The starting design was an 88-residue minibinder set against a CoA-binding protein from Bacillota, or possibly one domain of it.

Target sequence: MSQHEWLEYKNWAVIGASEKNRSYGRKITQRLLDEGYNVIPVSRNYDTILGEKSYQKLTEYDGPIDVVDFVISPSIGIRILDDVIEKGIKKILLQPGSASAALIQKAKNHDIEVLESCVLVLLSEK

Starting binder: GLSEKEKREKLKKEIEKVNKEFKKAGFKPFDPDAPSPFSLEELLIIAAAELKVLKMPDYKKASAEEYEKAYKEAAKELGIDIEELENQ

Backbone model:
Amino acid sequence: MSQHEWLEYKNWAVIGASEKNRSYGRKITQRLLDEGYNVIPVSRNYDTILGEKSYQKLTEYDGPIDVVDFVISPSIGIRILDDVIEKGIKKILLQPGSASAALIQKAKNHDIEVLESCVLVLLSEK
Amino acid sequence: GLSEKEKREKLKKEIEKVNKEFKKAGFKPFDPDAPSPFSLEELLIIAAAELKVLKMPDYKKASAEEYEKAYKEAAKELGIDIEELENQ
């Protein structure tokens, strides 16, 4: 599947979403909202992000999720992957710096597709 | 001292050195020019920490705690104060 075909999925969770000005988590959340996606922000620090309800854990959201965008450190990402597996989500995008060999191997072992890319770059190329 | 531009280019060169080791091991290099939630200093530490983990016999099963340890060790070896980075 081409990288740009991932943008045809409409339900995106953003792990590491933020209200902090200048943060990439905020930029990614805002850009996905502006492009018309259904965005599920996930953050330990905020109850709302850019007007959207924010969840402390991915597993607290009961609606559809097609893609999980990892905007967090590798160690945190390894922990979050357990929630992705629990929810049966099959696509993860790893922002630059978020990937790790162990995370990618575990995702592969659970038939989860991995894309190492920047969603902002993909959207700019659409 | 070095200018901010020169410091930035030096960090990119250090990342490329780690990336050469990634390529030998069959792993995707870090792109220091890609938009990222991490500063170049953080990317260098992340890359160096990943390289440390890749040298472990069971690296495919490495835990979050093992990555945290490798991150702290890499920062110390590089002379980068991670508490200072977290306060920025």

A binder loop, Ala34 to Phe38, lay across a patch that included the target's Tyr24, Val71 and Pro96. From the binder's second helix, Glu50 hydrogen-bonded to the backbone of target Ala101, while the third helix rested against target Ser75, Ile78 and Arg79. All structures and binding effects here were computed, not measured, and may be mistaken.

## Round 1: Leu2 and Glu68

Mutating leucine 2 to methionine and glutamate 68 to aspartate gave a predicted gain, and this became the working design. Position 2 had no lasting target contact either way. The shorter Asp68 kept the salt bridge to target Arg79 and turned a simple contact with target Ser75 into a hydrogen bond, a plausible but unisolated contribution.

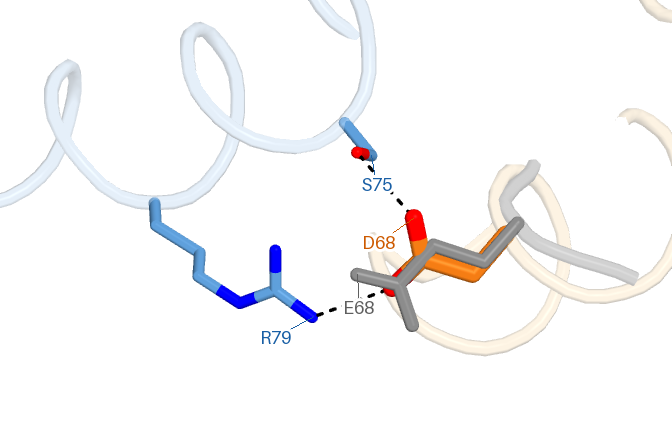
Glutamate 68 (gray) to aspartate (orange), with target Ser75 and Arg79 in blue. Here and below, any dashes link polar atoms that lie close in one sampled model; only those that persist from model to model count as bonds in the text.

## Round 2: Leu43 and Lys60

With leucine 43 to glutamine and lysine 60 to histidine, the binder ranked far lower. His60 still lay against target Gln105, but Gln43 gave up leucine's faint contact with target Pro96 and Gly97. Such small differences did not readily explain the drop.

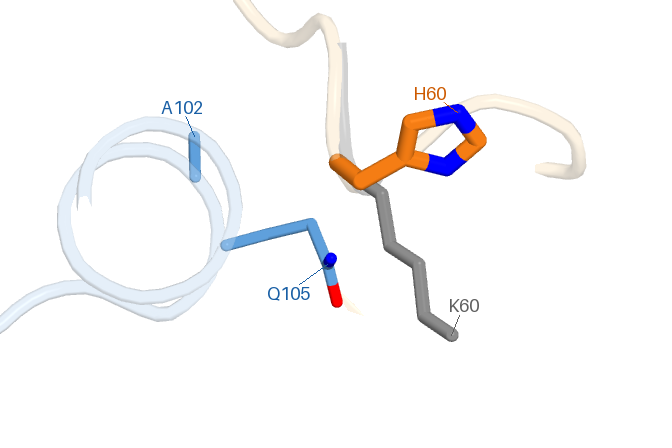
Lysine 60 to histidine, beside target Ala102 and Gln105.

## Round 3: Pro37 and Leu43

Changing proline 37 to isoleucine and leucine 43 to phenylalanine brought a large predicted loss. Ile37 kept proline's partners and Phe43 settled against target Gly97. However, binder Ala34 and Ser36 lost their hold on target Pro96, and binder Pro35 left target Tyr24. Losing proline's rigidity or adding bulk may have distorted the loop.

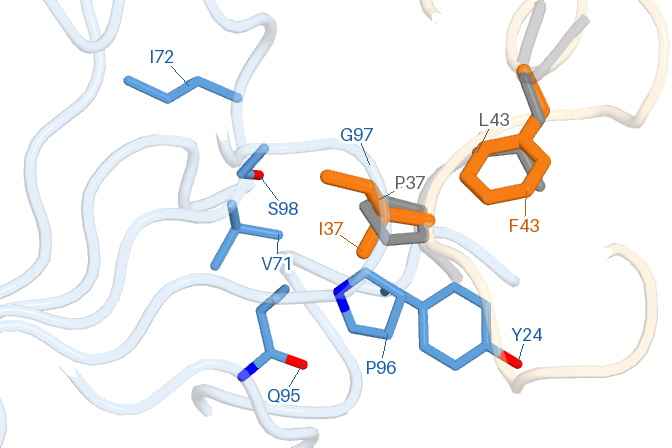
Proline 37 to isoleucine and leucine 43 to phenylalanine, near target Tyr24, Val71, Pro96 and Gly97.

## Round 4: Glu50 and Glu65

Glutamate 50 to aspartate and glutamate 65 to aspartate made the design far less likely to bind, by the model. The binder could not be placed reliably. Glu65 had only grazed target Arg79, so suspicion fell on Asp50, perhaps too short to reach the backbone of target Ala101.

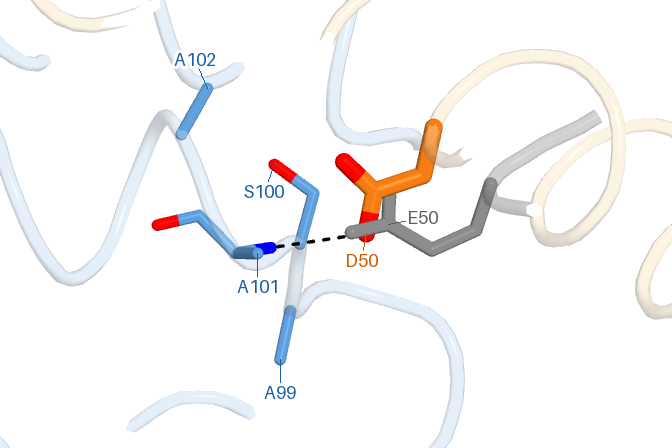
Glutamate 50 to aspartate, with target Ala99 through Ala102.

## Round 5: Tyr59 and Lys60

The pairing of tyrosine 59 to isoleucine and lysine 60 to arginine underperformed in silico. The positions kept their respective target partners, Ala101 and Gln105. Elsewhere, binder Phe27 and Tyr67 gained contacts while Ala64 parted from target Ile78, leaving no clear explanation.

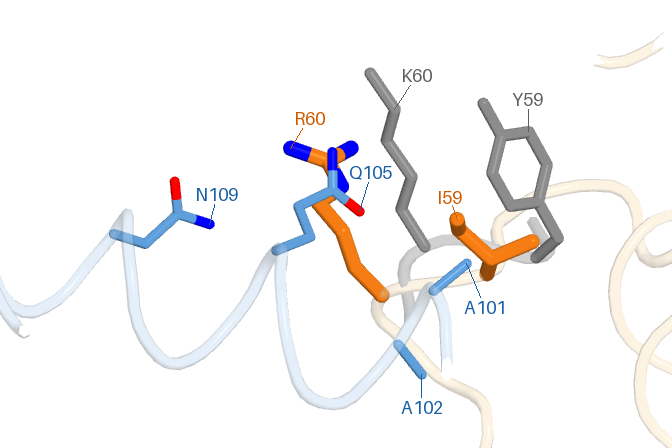
Tyrosine 59 to isoleucine and lysine 60 to arginine, near target Ala101, Ala102 and Gln105.

## Round 6: Pro37 and Ala64

Proline 37 to phenylalanine, together with alanine 64 to lysine, ranked far lower. No trustworthy arrangement of the complex emerged. Pro37 had nestled against target Tyr24 and Val71, and Ala64 against target Ser75, Ile78 and Arg79; either site may have lacked room for a larger side chain.

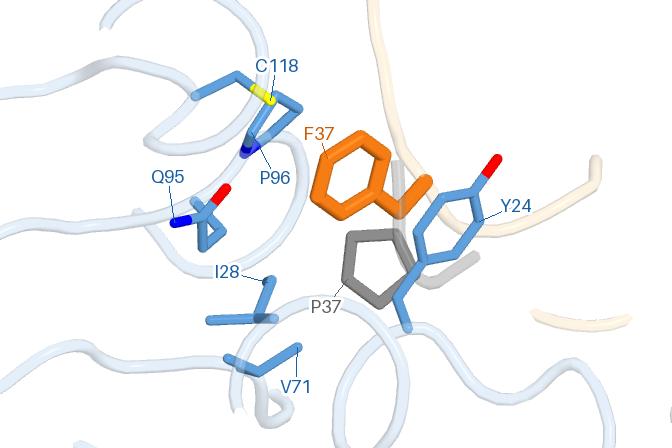
Proline 37 to phenylalanine, among target Tyr24, Val71, Gln95 and Pro96.

## Round 7: Phe22 and Lys60

The pairing of phenylalanine 22 to leucine and lysine 60 to arginine ranked far higher and became the working design. Arg60 added a hydrogen bond to target Gln105, and binder Phe27 gained contacts with target Ala99, Ser100 and Ala101. Position 22 had no stable target contact before or after, but Leu22 may have helped indirectly, since Arg60 had also appeared in round 5's predicted loss.

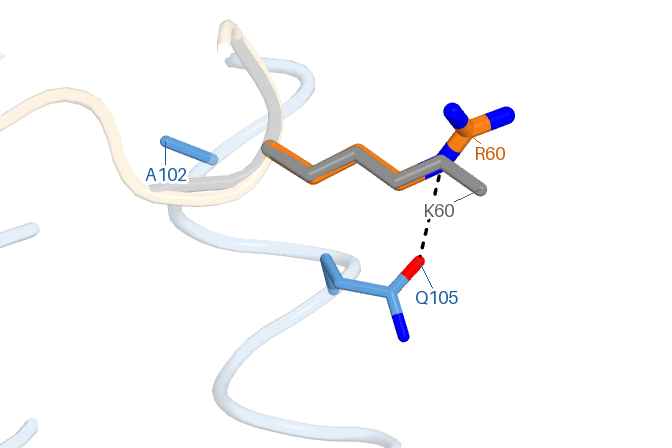
Lysine 60 to arginine, beside target Ala102 and Gln105.

## Round 8: Glu50 and Asp68

Mutating glutamate 50 to methionine and aspartate 68 to glutamate produced a large predicted loss. Met50 still touched target Ser100 but, lacking a carboxylate, lost the hydrogen bond to target Ala101. Glu68 kept its salt bridge without the hydrogen bond to target Ser75, and binder Tyr67 separated from target Ala102.

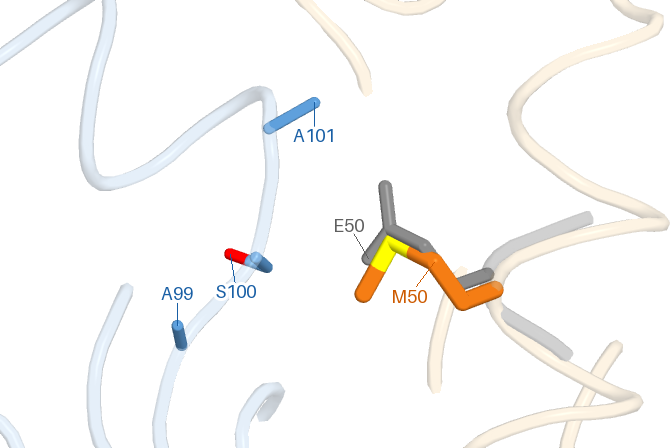
Glutamate 50 to methionine, with target Ala99, Ser100 and Ala101.

## Round 9: Phe38 and Arg60

After phenylalanine 38 to methionine and arginine 60 to lysine, the model judged the design less likely to bind. Met38 reached target Ile72 and Gly97 but missed Ser73, which the broad ring had covered. Lys60 lacked arginine's hydrogen bond to target Gln105. Either could have mattered.

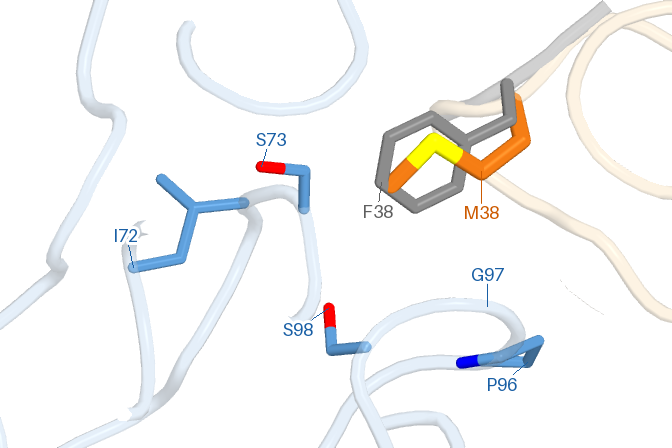
Phenylalanine 38 to methionine, near target Ile72, Ser73 and Gly97.

## Round 10: Ala34 and Leu43

Alanine 34 to glycine with leucine 43 to arginine ranked lower. Without a methyl group, Gly34 lost touch with target Pro96, although binder Arg43 and Pro37 now met it. Binder Phe27 left target Ala99 and Ser100, and Phe30 left target Gly97, possibly outweighing the new contacts.

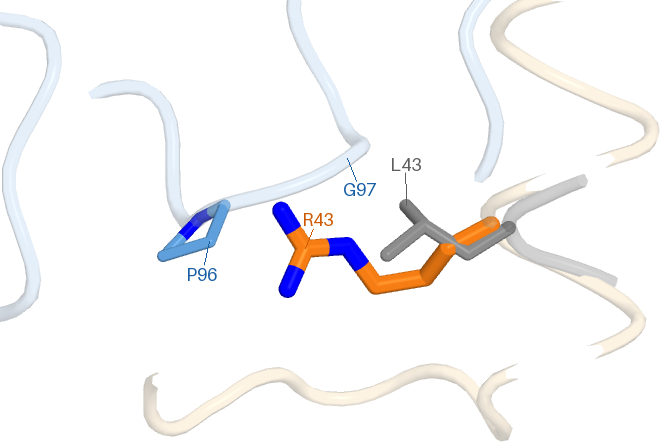
Leucine 43 to arginine, beside target Pro96 and Gly97.

## Round 11: Lys13 and Phe27

Changing lysine 13 to glutamate and phenylalanine 27 to valine led to a predicted loss. Position 13 had no persistent target contact, while Val27 seemed too small to reach target Ala99 through Ala101 as the ring had. Binder Tyr67 also lost its hydrogen bond to target Ala102, though the backbone of binder Gln88 gained one to target Lys20.

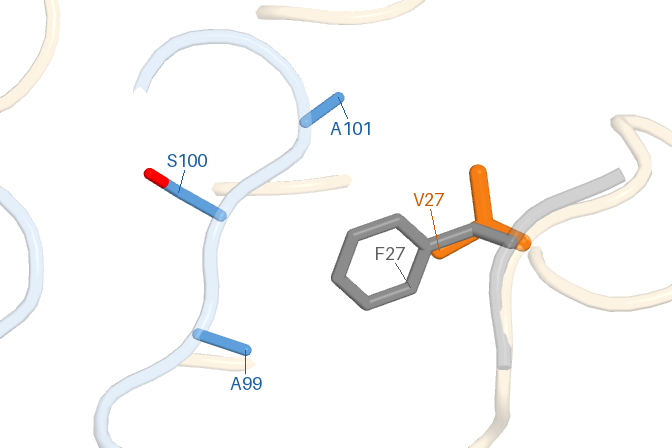
Phenylalanine 27 to valine, with target Ala99, Ser100 and Ala101.

## Round 12: Glu50 and Ala62

The variant carrying glutamate 50 to serine and alanine 62 to leucine underperformed badly in silico. Its position on the target was uncertain. Serine was probably too short to replace glutamate's bond to target Ala101, although leucine might also have crowded target Ile78 and Ala102, which Ala62 had skimmed.

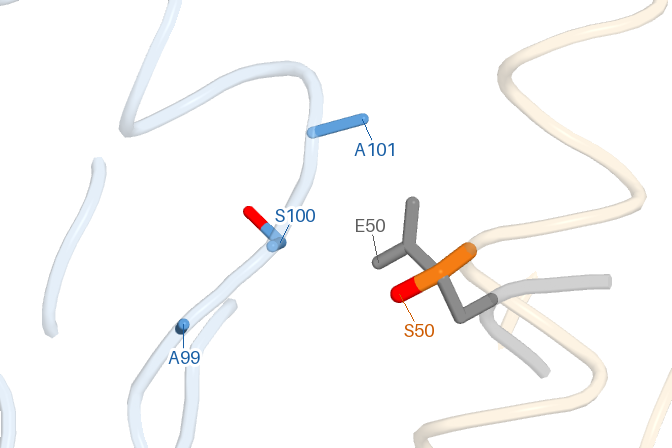
Glutamate 50 to serine, near target Ala99, Ser100 and Ala101.

## Round 13: Arg60 and Glu65

Arginine 60 to glutamine and glutamate 65 to arginine left the ranking about level, and neither was kept. Gln60 preserved the contact and hydrogen bond with target Gln105, suggesting that a positive charge was unnecessary there. Position 65 only brushed target Arg79 with either charge.

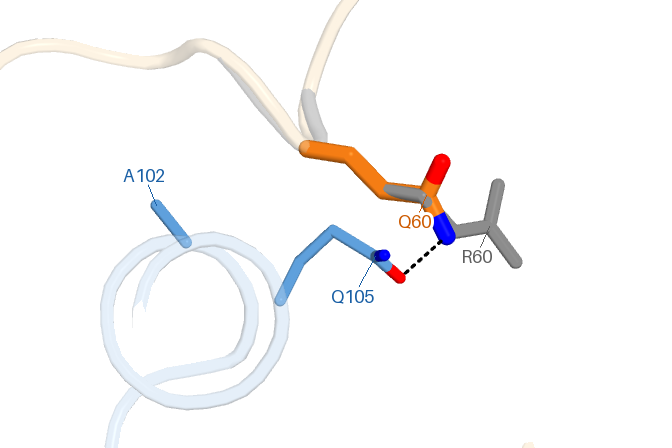
Arginine 60 to glutamine, beside target Ala102 and Gln105.

## Round 14: Ala34 and Pro37

With alanine 34 to serine and proline 37 to threonine, the design was less likely to bind, by the model. Ser34 still met target Pro96, and Thr37 target Tyr24 and Val71, but binder Pro35 slipped off target Val121. This hinted again that Pro37 shaped the loop.

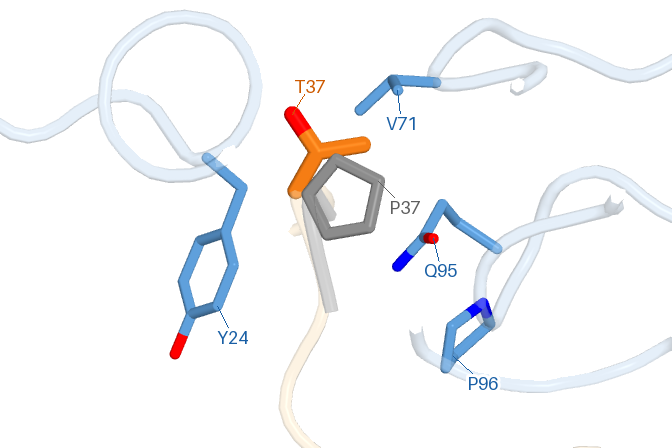
Proline 37 to threonine, among target Tyr24, Val71, Gln95 and Pro96.

## Round 15: Phe27 and Asp68

Phenylalanine 27 to tyrosine plus aspartate 68 to glutamate ranked far lower. Tyr27, with its extra hydroxyl, retained target Ala101 but not Ala99 or Ser100. As in round 8, which also carried Glu68, hydrogen bonds to target Ser75 and Ala102 disappeared, so tyrosine alone could not be blamed.

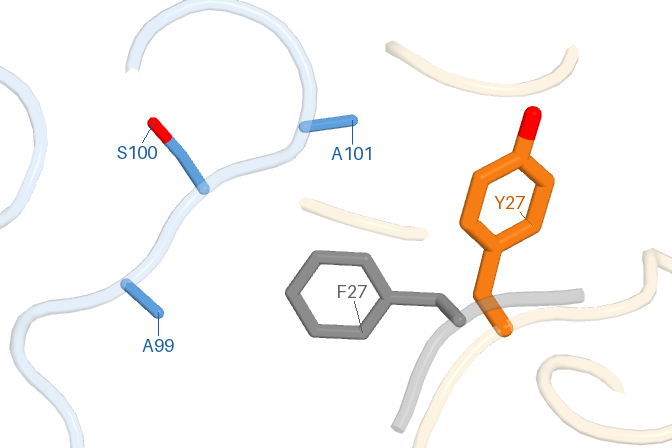
Phenylalanine 27 to tyrosine, with target Ala99, Ser100 and Ala101.

## Round 16: Lys28 and Ala34

Mutating lysine 28 to glutamate and alanine 34 to leucine made little predicted difference, so the working design stood. Position 28 remained at the fringe of target Glu116. Leu34 leaned on target Pro96 as alanine had, apparently gaining nothing from its size.

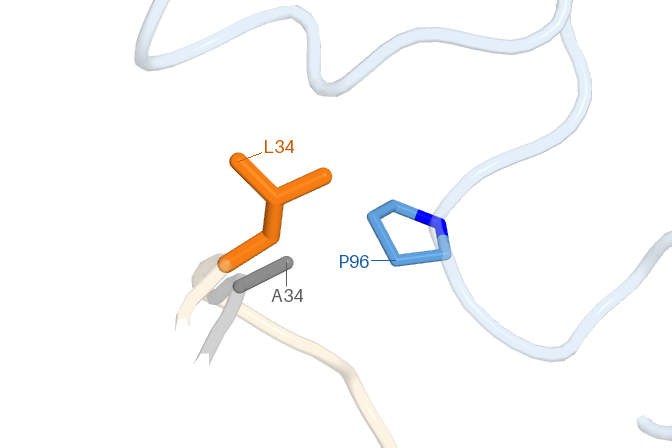
Alanine 34 to leucine, beside target Pro96.

## What the predictions favored

The best design came from round 7 and ranked far higher than the start, with a confidently predicted interface. It carried leucine 2 to methionine, phenylalanine 22 to leucine, lysine 60 to arginine and glutamate 68 to aspartate.

Final binder: GMSEKEKREKLKKEIEKVNKELKKAGFKPFDPDAPSPFSLEELLIIAAAELKVLKMPDYRKASAEEYDKAYKEAAKELGIDIEELENQ

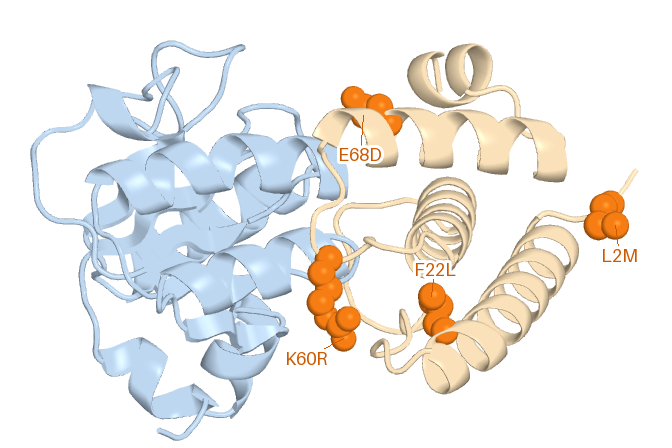
The final complex, with the target pale blue, the binder pale orange and the mutated side chains as orange spheres.

Because mutations came in pairs, preferences at single positions remained inferences. The predictions favored polar side chains of suitable reach: Glu50 for the backbone of target Ala101, Asp68 for target Ser75 and Arg79, and arginine or glutamine at 60 for target Gln105. Binder Ser36 and Tyr67, never varied, added hydrogen bonds to the target's backbone.

For nonpolar contact, they favored Phe27 over target Ala99 through Ala101, rigid Pro37 against target Tyr24 and Val71, and Phe38 across target Ile72, Ser73 and Gly97. Alanine or leucine served at binder position 34. The mutations to avoid, by the model, were those that replaced Glu50, Pro37 or Leu43, lengthened Asp68, or removed the rings at 27, 38 or 59.